How do you bind a protein surface where acidic side chains surround a patch of aromatic and aliphatic ones? A binder has to cover the greasy part while compensating any carboxylates it strips of water. That was the problem for this nanobody against a SLAP domain-containing protein from Bacillales. All structures and binding effects here were computed, and none should be taken as an experimental finding.

Target: MMSFFGKRDKGINGRNAIAASNEHDVQAEFVRTSLMFHGDCDITKQEEYVYRFHHQKLPALKPNQISISGVKLTREEEDVIIVAFIRNSLEKAIRFEIVDIMIVDENGCVWAKKAFDLSSLGEIPALSSIVWRFLFEAGDILAESIPDEEWQIAFGWK

Starting nanobody: QVQLVESGGGLVQPGGSLRLSCAASGFTFDSFAVGWFRQDPGKEREFVAALRWSDGITAYADSVKGRFTISRDNAKNTLYLQMNNPKPEDTAVYYCARDDTGFSFRSAKFYSYWGQGTQVTVSS

Modelled complex:
Amino acid sequence: MMSFFGKRDKGINGRNAIAASNEHDVQAEFVRTSLMFHGDCDITKQEEYVYRFHHQKLPALKPNQISISGVKLTREEEDVIIVAFIRNSLEKAIRFEIVDIMIVDENGCVWAKKAFDLSSLGEIPALSSIVWRFLFEAGDILAESIPDEEWQIAFGWK
Amino acid sequence: QVQLVESGGGLVQPGGSLRLSCAASGFTFDSFAVGWFRQDPGKEREFVAALRWSDGITAYADSVKGRFTISRDNAKNTLYLQMNNPKPEDTAVYYCARDDTGFSFRSAKFYSYWGQGTQVTVSS
Repeated sequence: MMSFFGKRDKGINGRNAIAASNEHDVQAEFVRTSLMFHGDCDITKQEEYVYRFHHQKLPALKPNQISISGVKLTREEEDVIIVAFIRNSLEKAIRFEIVDIMIVDENGCVWAKKAFDLSSLGEIPALSSIVWRFLFEAGDILAESIPDEEWQIAFGWK
Repeated sequence: QVQLVESGGGLVQPGGSLRLSCAASGFTFDSFAVGWFRQDPGKEREFVAALRWSDGITAYADSVKGRFTISRDNAKNTLYLQMNNPKPEDTAVYYCARDDTGFSFRSAKFYSYWGQGTQVTVSS
């Protein structure tokens, strides 16, 4: 279905079919979302430019879904920090509350899992994306280590 | 376990100076924003100053700009707030906090870890 994909600063390899595609016909309905920044974000203009650049490189979404796509993994002592886009291709706004998010390998094995309270994000409008930063602390990490490459971020299943 | 412990509060006269410290344990500052908030009796917490470690960007509330300075000591894993020329309206409990998102300096709702606070009283 939808691929979630992410690496360090240069590690986004699951490019959007639009960015890597030679297709010009409509074989499947795809949509693009607009990146927005939460009103309380304090990011520099340079950071905004970098995130917009990475966001534009993501594959187009199928309609009516919520996706998460990794941008960057950073290590801080025993913690792991993932920067990711959440993209809403629904025709209505959504609001998260508590959401399980996982770091997985290419085969779906879970390397880390944490329940995040995302209520502070407020609404994500229809056809919109946000960028956010997810801290996985040592207790959230299930693998012995998380490698720099071949990690993916995903919503958890119950 | 992440902990933040404030110290250095107390009574100060207007025009004097006071230096607050925030000792951190269980993390280093490298990937986070860390800041100071204050709370007047009966009011919401108010942003004072913050510093993002990765690039050294600082932010200050307009009410303290030019008087307060946020700084850090990486060897001691400690954040400081130098309070010069304090005014009676600076009287508050001062809190140190860490923003796990790295995207917001000014909004308390994005700070996940908080210290217990230290009282600063500026005599009139």

Numbering is sequential along each chain, with no antibody scheme. All mutations were in the nanobody, and each mutant was built on and compared with the best design so far.

D99Y replaced a CDR3 aspartate that only grazed target R133. The predicted affinity was compromised. No reliable pose emerged, so the cause was unclear, though a bulky ring may have disturbed the loop.

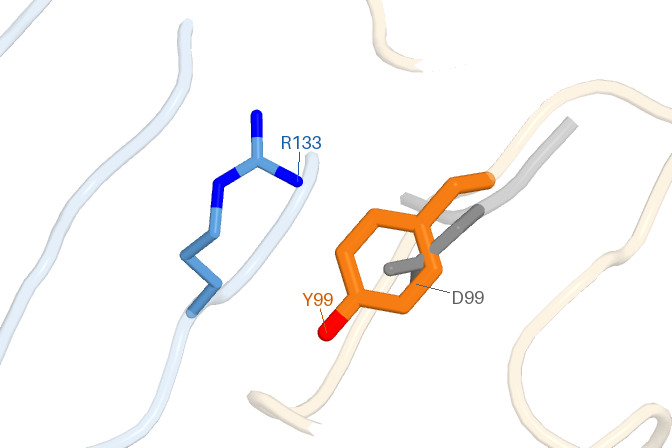
D99Y beside target R133, with the old side chain gray, the new one orange and target residues blue. Dashes in these pictures mark polar contacts in a single prediction; the description keeps to bonds found in a majority of the models.

R52S removed the CDR2 arginine that formed a salt bridge with target E47. Modelled binding dropped sharply, and the mutant could not be placed with confidence. Serine is short and neutral, so it probably left that helix glutamate without a partner.

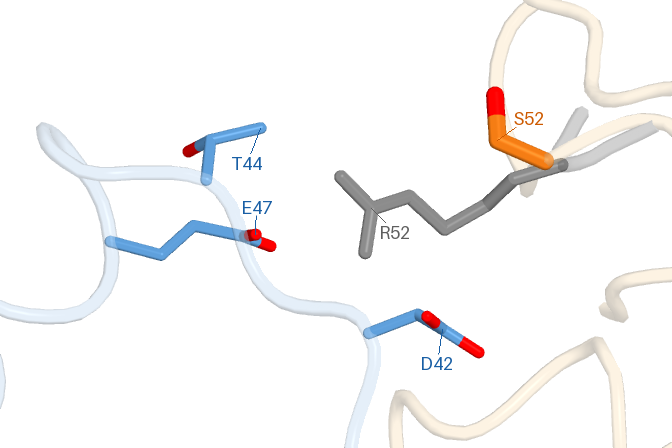
R52S laid onto the earlier design's pose, with target D42, T44 and E47.

Y113F deleted the hydroxyl from a CDR3 tyrosine that hydrogen-bonded to target E137. It yielded a predicted looser binder, with no dependable pose. Since the ring was kept, the polar contact was probably what mattered.

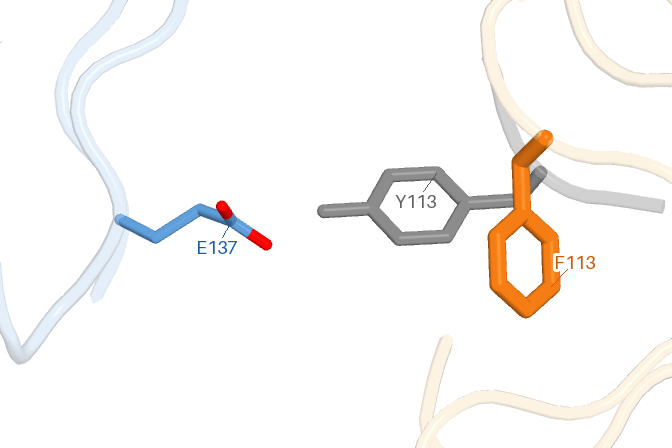
Y113F next to target E137.

F27P and K109R came together. In CDR1, F27 had brushed target E77, while K109 in CDR3 paired with target D40 and rested against S120. Predicted affinity was badly compromised, and the docking was uncertain. Arginine preserved the charge and proline could have distorted CDR1, but neither was tested alone.

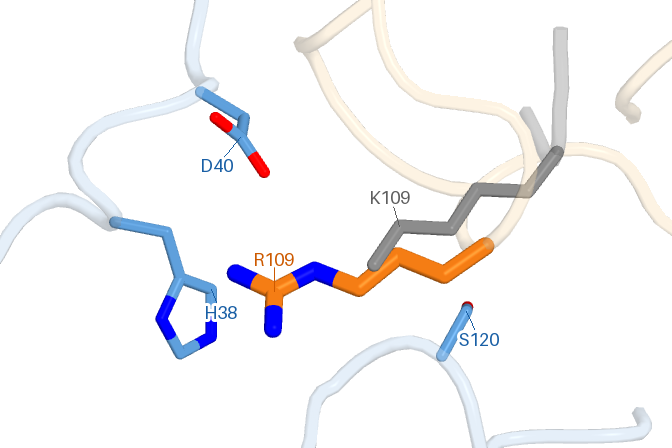
K109R with target H38, D40 and S120.

The next mutant combined F29M, at a CDR1 residue that hardly met target E76, with S104D, at a CDR3 serine that lay against target D40 and hydrogen-bonded to its backbone. Computed binding fell steeply, leaving no trustworthy pose. Repulsion between the new aspartate and D40 was plausible, although F29M may have contributed.

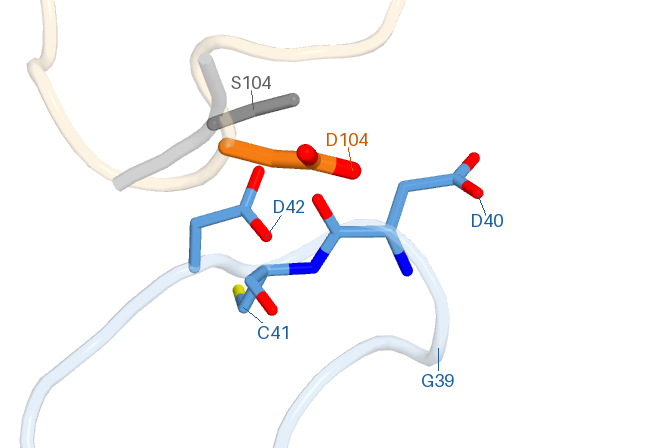
S104D laid onto the earlier design's pose, with target G39, D40, C41 and D42.

F32L shrank a CDR1 ring that packed against target E76, I81 and L135. The result was a looser binder in the prediction, without a convincing pose. Leucine is hydrophobic too, but perhaps lacked the broad face needed to span that patch.

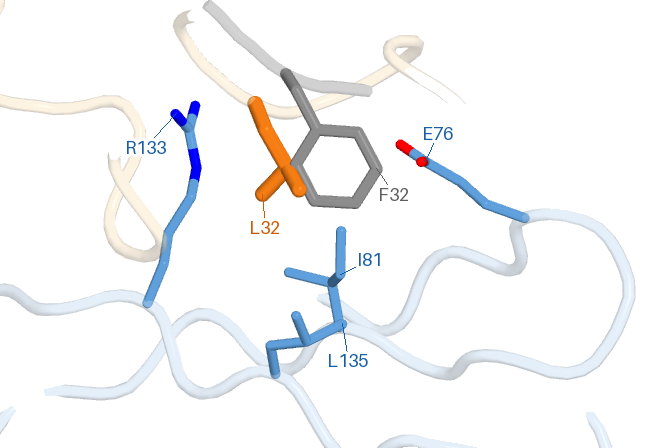
F32L with target E76, I81, R133 and L135.

R52K and S104R changed the partners of target E47 and D40, respectively. Predicted affinity improved, and this became the best design so far. K52 kept the E47 salt bridge and added a hydrogen bond to the backbone of target D42. R104 formed a salt bridge with target D40, lay against H38, C41 and W132, and hydrogen-bonded to the L121 backbone. Binder D30 and D55 also lost their close approaches to target E76 and E47. Arginine seemed well suited to a spot offering both a carboxylate and aromatic surface, but the credit belonged to the pair.

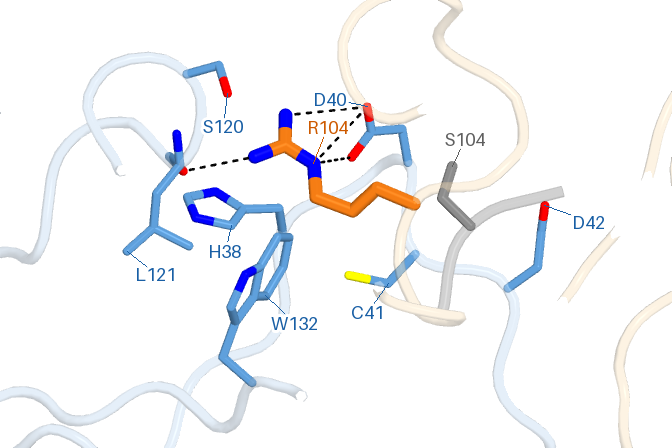
S104R with target H38, D40, C41, D42, S120, L121 and W132.

S31G was paired with Y113F. In CDR1, S31 had packed on and hydrogen-bonded to target E76, with its backbone bonding to R133, while Y113 served target E137. Expected binding dropped a long way, and no credible pose was found. Both mutations removed a hydroxyl from an acidic partner, so the losses may have compounded.

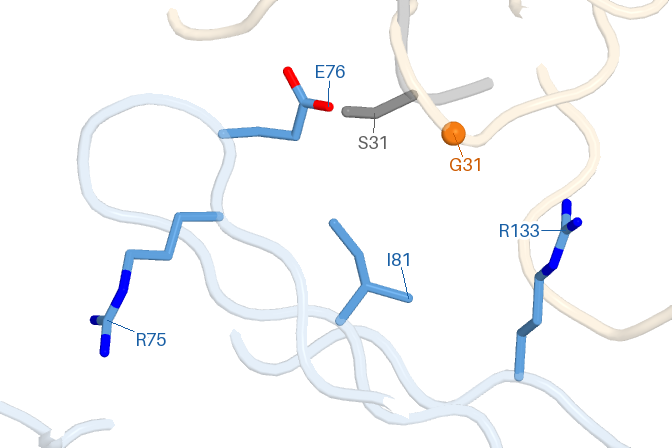
S31G with target R75, E76, I81 and R133.

Y113K put lysine in place of the tyrosine bonded to target E137. It yielded a predicted tighter binder and was carried forward. The hydrogen bond became a salt bridge. Taken with Y113F, this suggested that E137 needed a hydrogen-bond donor, preferably charged, and that the ring was dispensable.

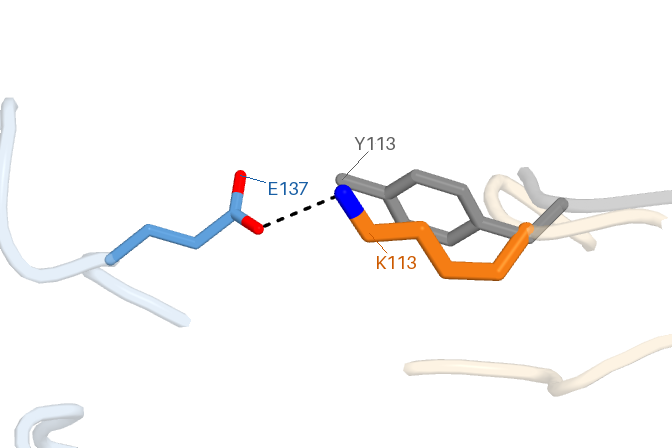
Y113K next to target E137.

K109L replaced a lysine whose only contact by then was packing against target S120. Predicted affinity suffered. Leucine kept that packing, and binder A59 and F103 gained contacts, but binder D30 came close to target E76 again. Hydrogen bonds from binder T28 and K52 were lost, as was F32's packing on target I81. Removing a positive charge near an acidic surface may have shifted the whole fit.

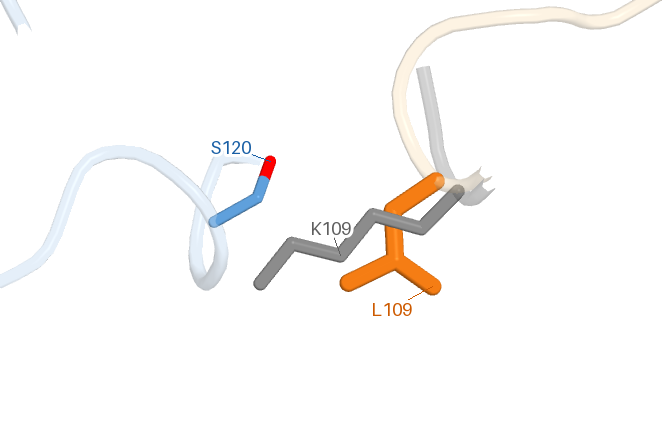
K109L beside target S120.

S31L and R104S altered the serine bonded to target E76 and the arginine paired with target D40. Modelled binding dropped heavily. L31 packed against target T74, E76 and I81 and kept its backbone bond to R133, but could not hydrogen-bond to E76. S104 regained its original D40 contacts while giving up the salt bridge and the packing on H38, C41 and W132. Either loss could have driven the decline.

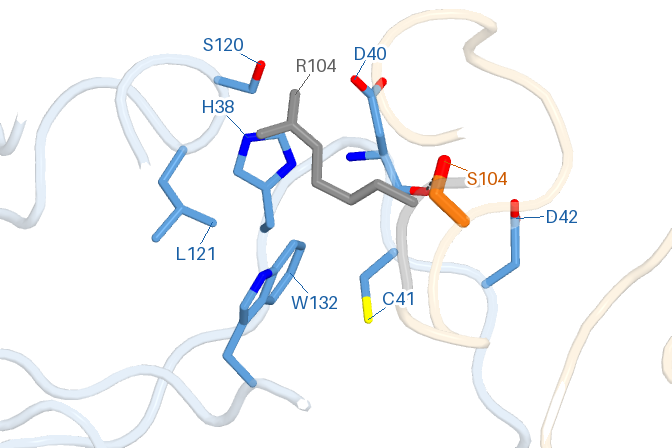
R104S with target H38, D40, C41, D42, S120, L121 and W132.

F103E targeted the CDR3 ring nestled among target I43, Y51, V131, W132 and R133, at a position that also made a backbone-to-backbone hydrogen bond with D42. The mutant was predicted to bind more loosely. Glutamate made only glancing contacts, and the backbone bond disappeared. Even with R133 nearby, this largely hydrophobic pocket appeared to be a poor home for a charge.

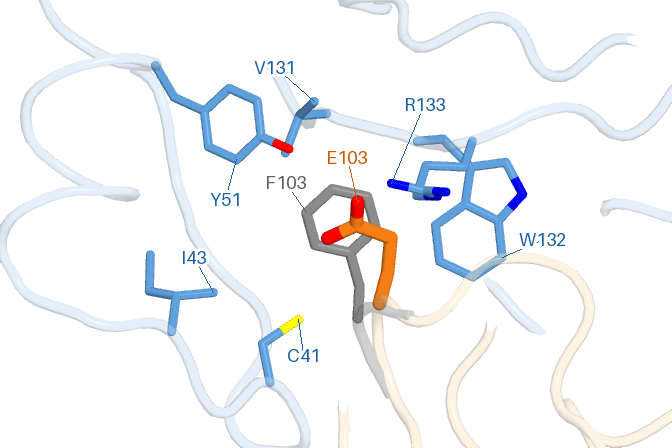
F103E with target C41, I43, Y51, V131, W132 and R133.

F32L, at the ring covering target E76, I81 and L135, was combined with G102V, at a CDR3 glycine that skimmed target D42 and R133. Computed affinity was severely compromised, and no firm pose resulted. F32L had already hurt alone, and valine may also have strained the backbone next to binder F103.

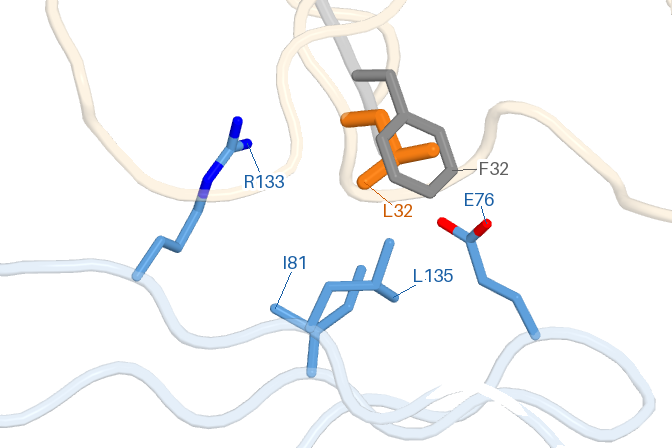
F32L with target E76, I81, R133 and L135.

F105L trimmed a CDR3 ring that packed against target D42. Predicted binding rose, making this the best design so far. Leucine kept the packing and made a backbone hydrogen bond to D42, while binder I57 gained contact with target D42 and I43. The smaller side chain may have let CDR2 and CDR3 settle closer to that loop.

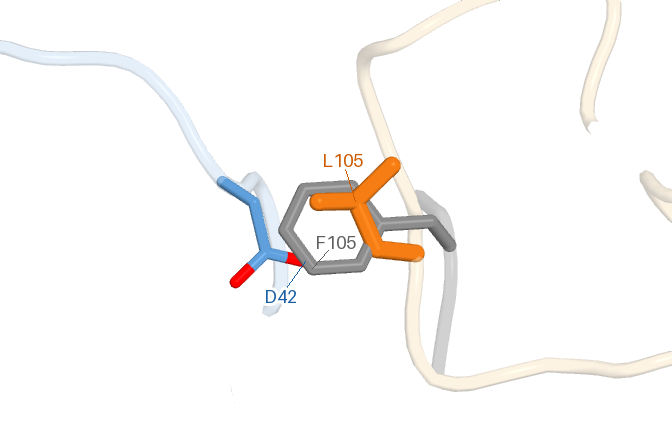
F105L against target D42.

G26K added a charge at a CDR1 glycine that scarcely reached target E77. It yielded a much looser binder in the model. Lysine only grazed E77 and formed no salt bridge. Binder T28 lost its backbone bond to target E76, binder W53 and I57 lost some packing, and binder D55 approached target E47. The local contacts did not explain so large a drop, though the loop may have needed glycine's flexibility.

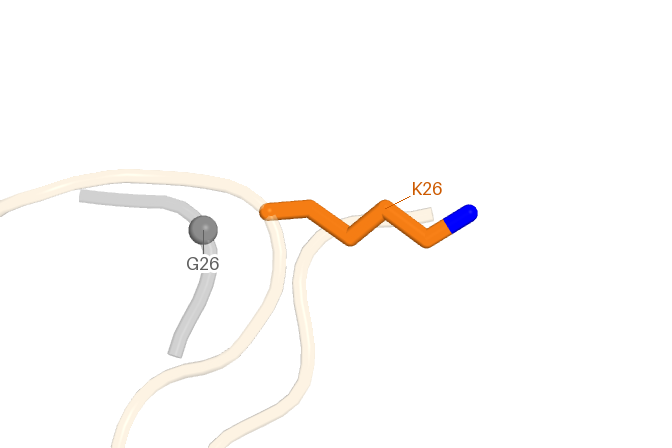
G26K, with no target residue close enough to be drawn.

R98D and F103R changed a CDR3 arginine in marginal contact with target L135 and the ring in the hydrophobic pocket. Predicted affinity was greatly compromised, with no reliable placement. Arginine at 103 would have put a charge in that pocket beside target R133, while the reversal at 98 might have unsettled the loop base. Their effects could not be separated.

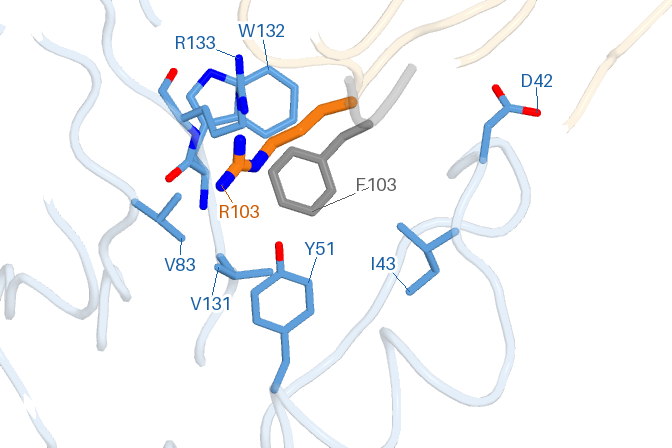
F103R laid onto the earlier design's pose, with target D42, I43, Y51, V83, V131, W132 and R133.

The best design overall carried R52K, S104R, F105L and Y113K. It was predicted to bind far better than the start, with moderate confidence in its interface.

Final nanobody: QVQLVESGGGLVQPGGSLRLSCAASGFTFDSFAVGWFRQDPGKEREFVAALKWSDGITAYADSVKGRFTISRDNAKNTLYLQMNNPKPEDTAVYYCARDDTGFRLRSAKFYSKWGQGTQVTVSS

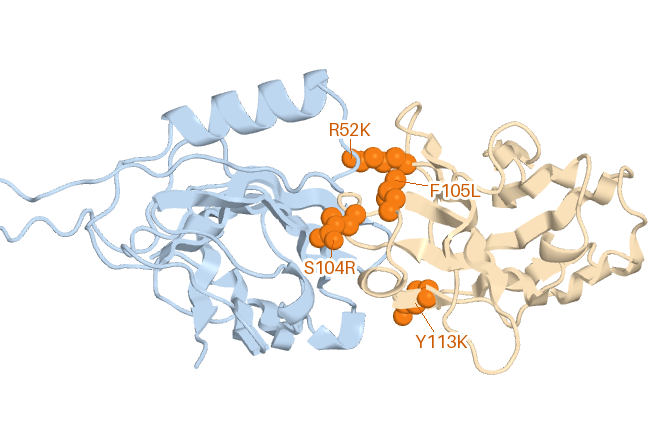
The final complex, with the target pale blue, the binder pale orange and the side chains that differ from the start as orange spheres.

For this target, the predictions favored two aromatic anchors: binder F103 in the pocket around target I43, Y51, V131 and W132, and binder F32 over target I81 and L135. Around them, they favored positive side chains that actually reached an acid, with binder K52, R104, R106 and K113 meeting target E47, D40, D42 and E137, respectively. Small hydroxyl side chains at binder 28 and 31 served target E76, and leucine suited position 105 better than phenylalanine.

The predictions argued against charging the 103 pocket, shrinking F32, removing the donors at 52 or 113, or putting leucine at 109. With less certainty, they also disfavored an acid at 104. Extra positive charge was not enough by itself, as G26K showed, so marginal positions such as binder 26 and 99 looked safer left alone.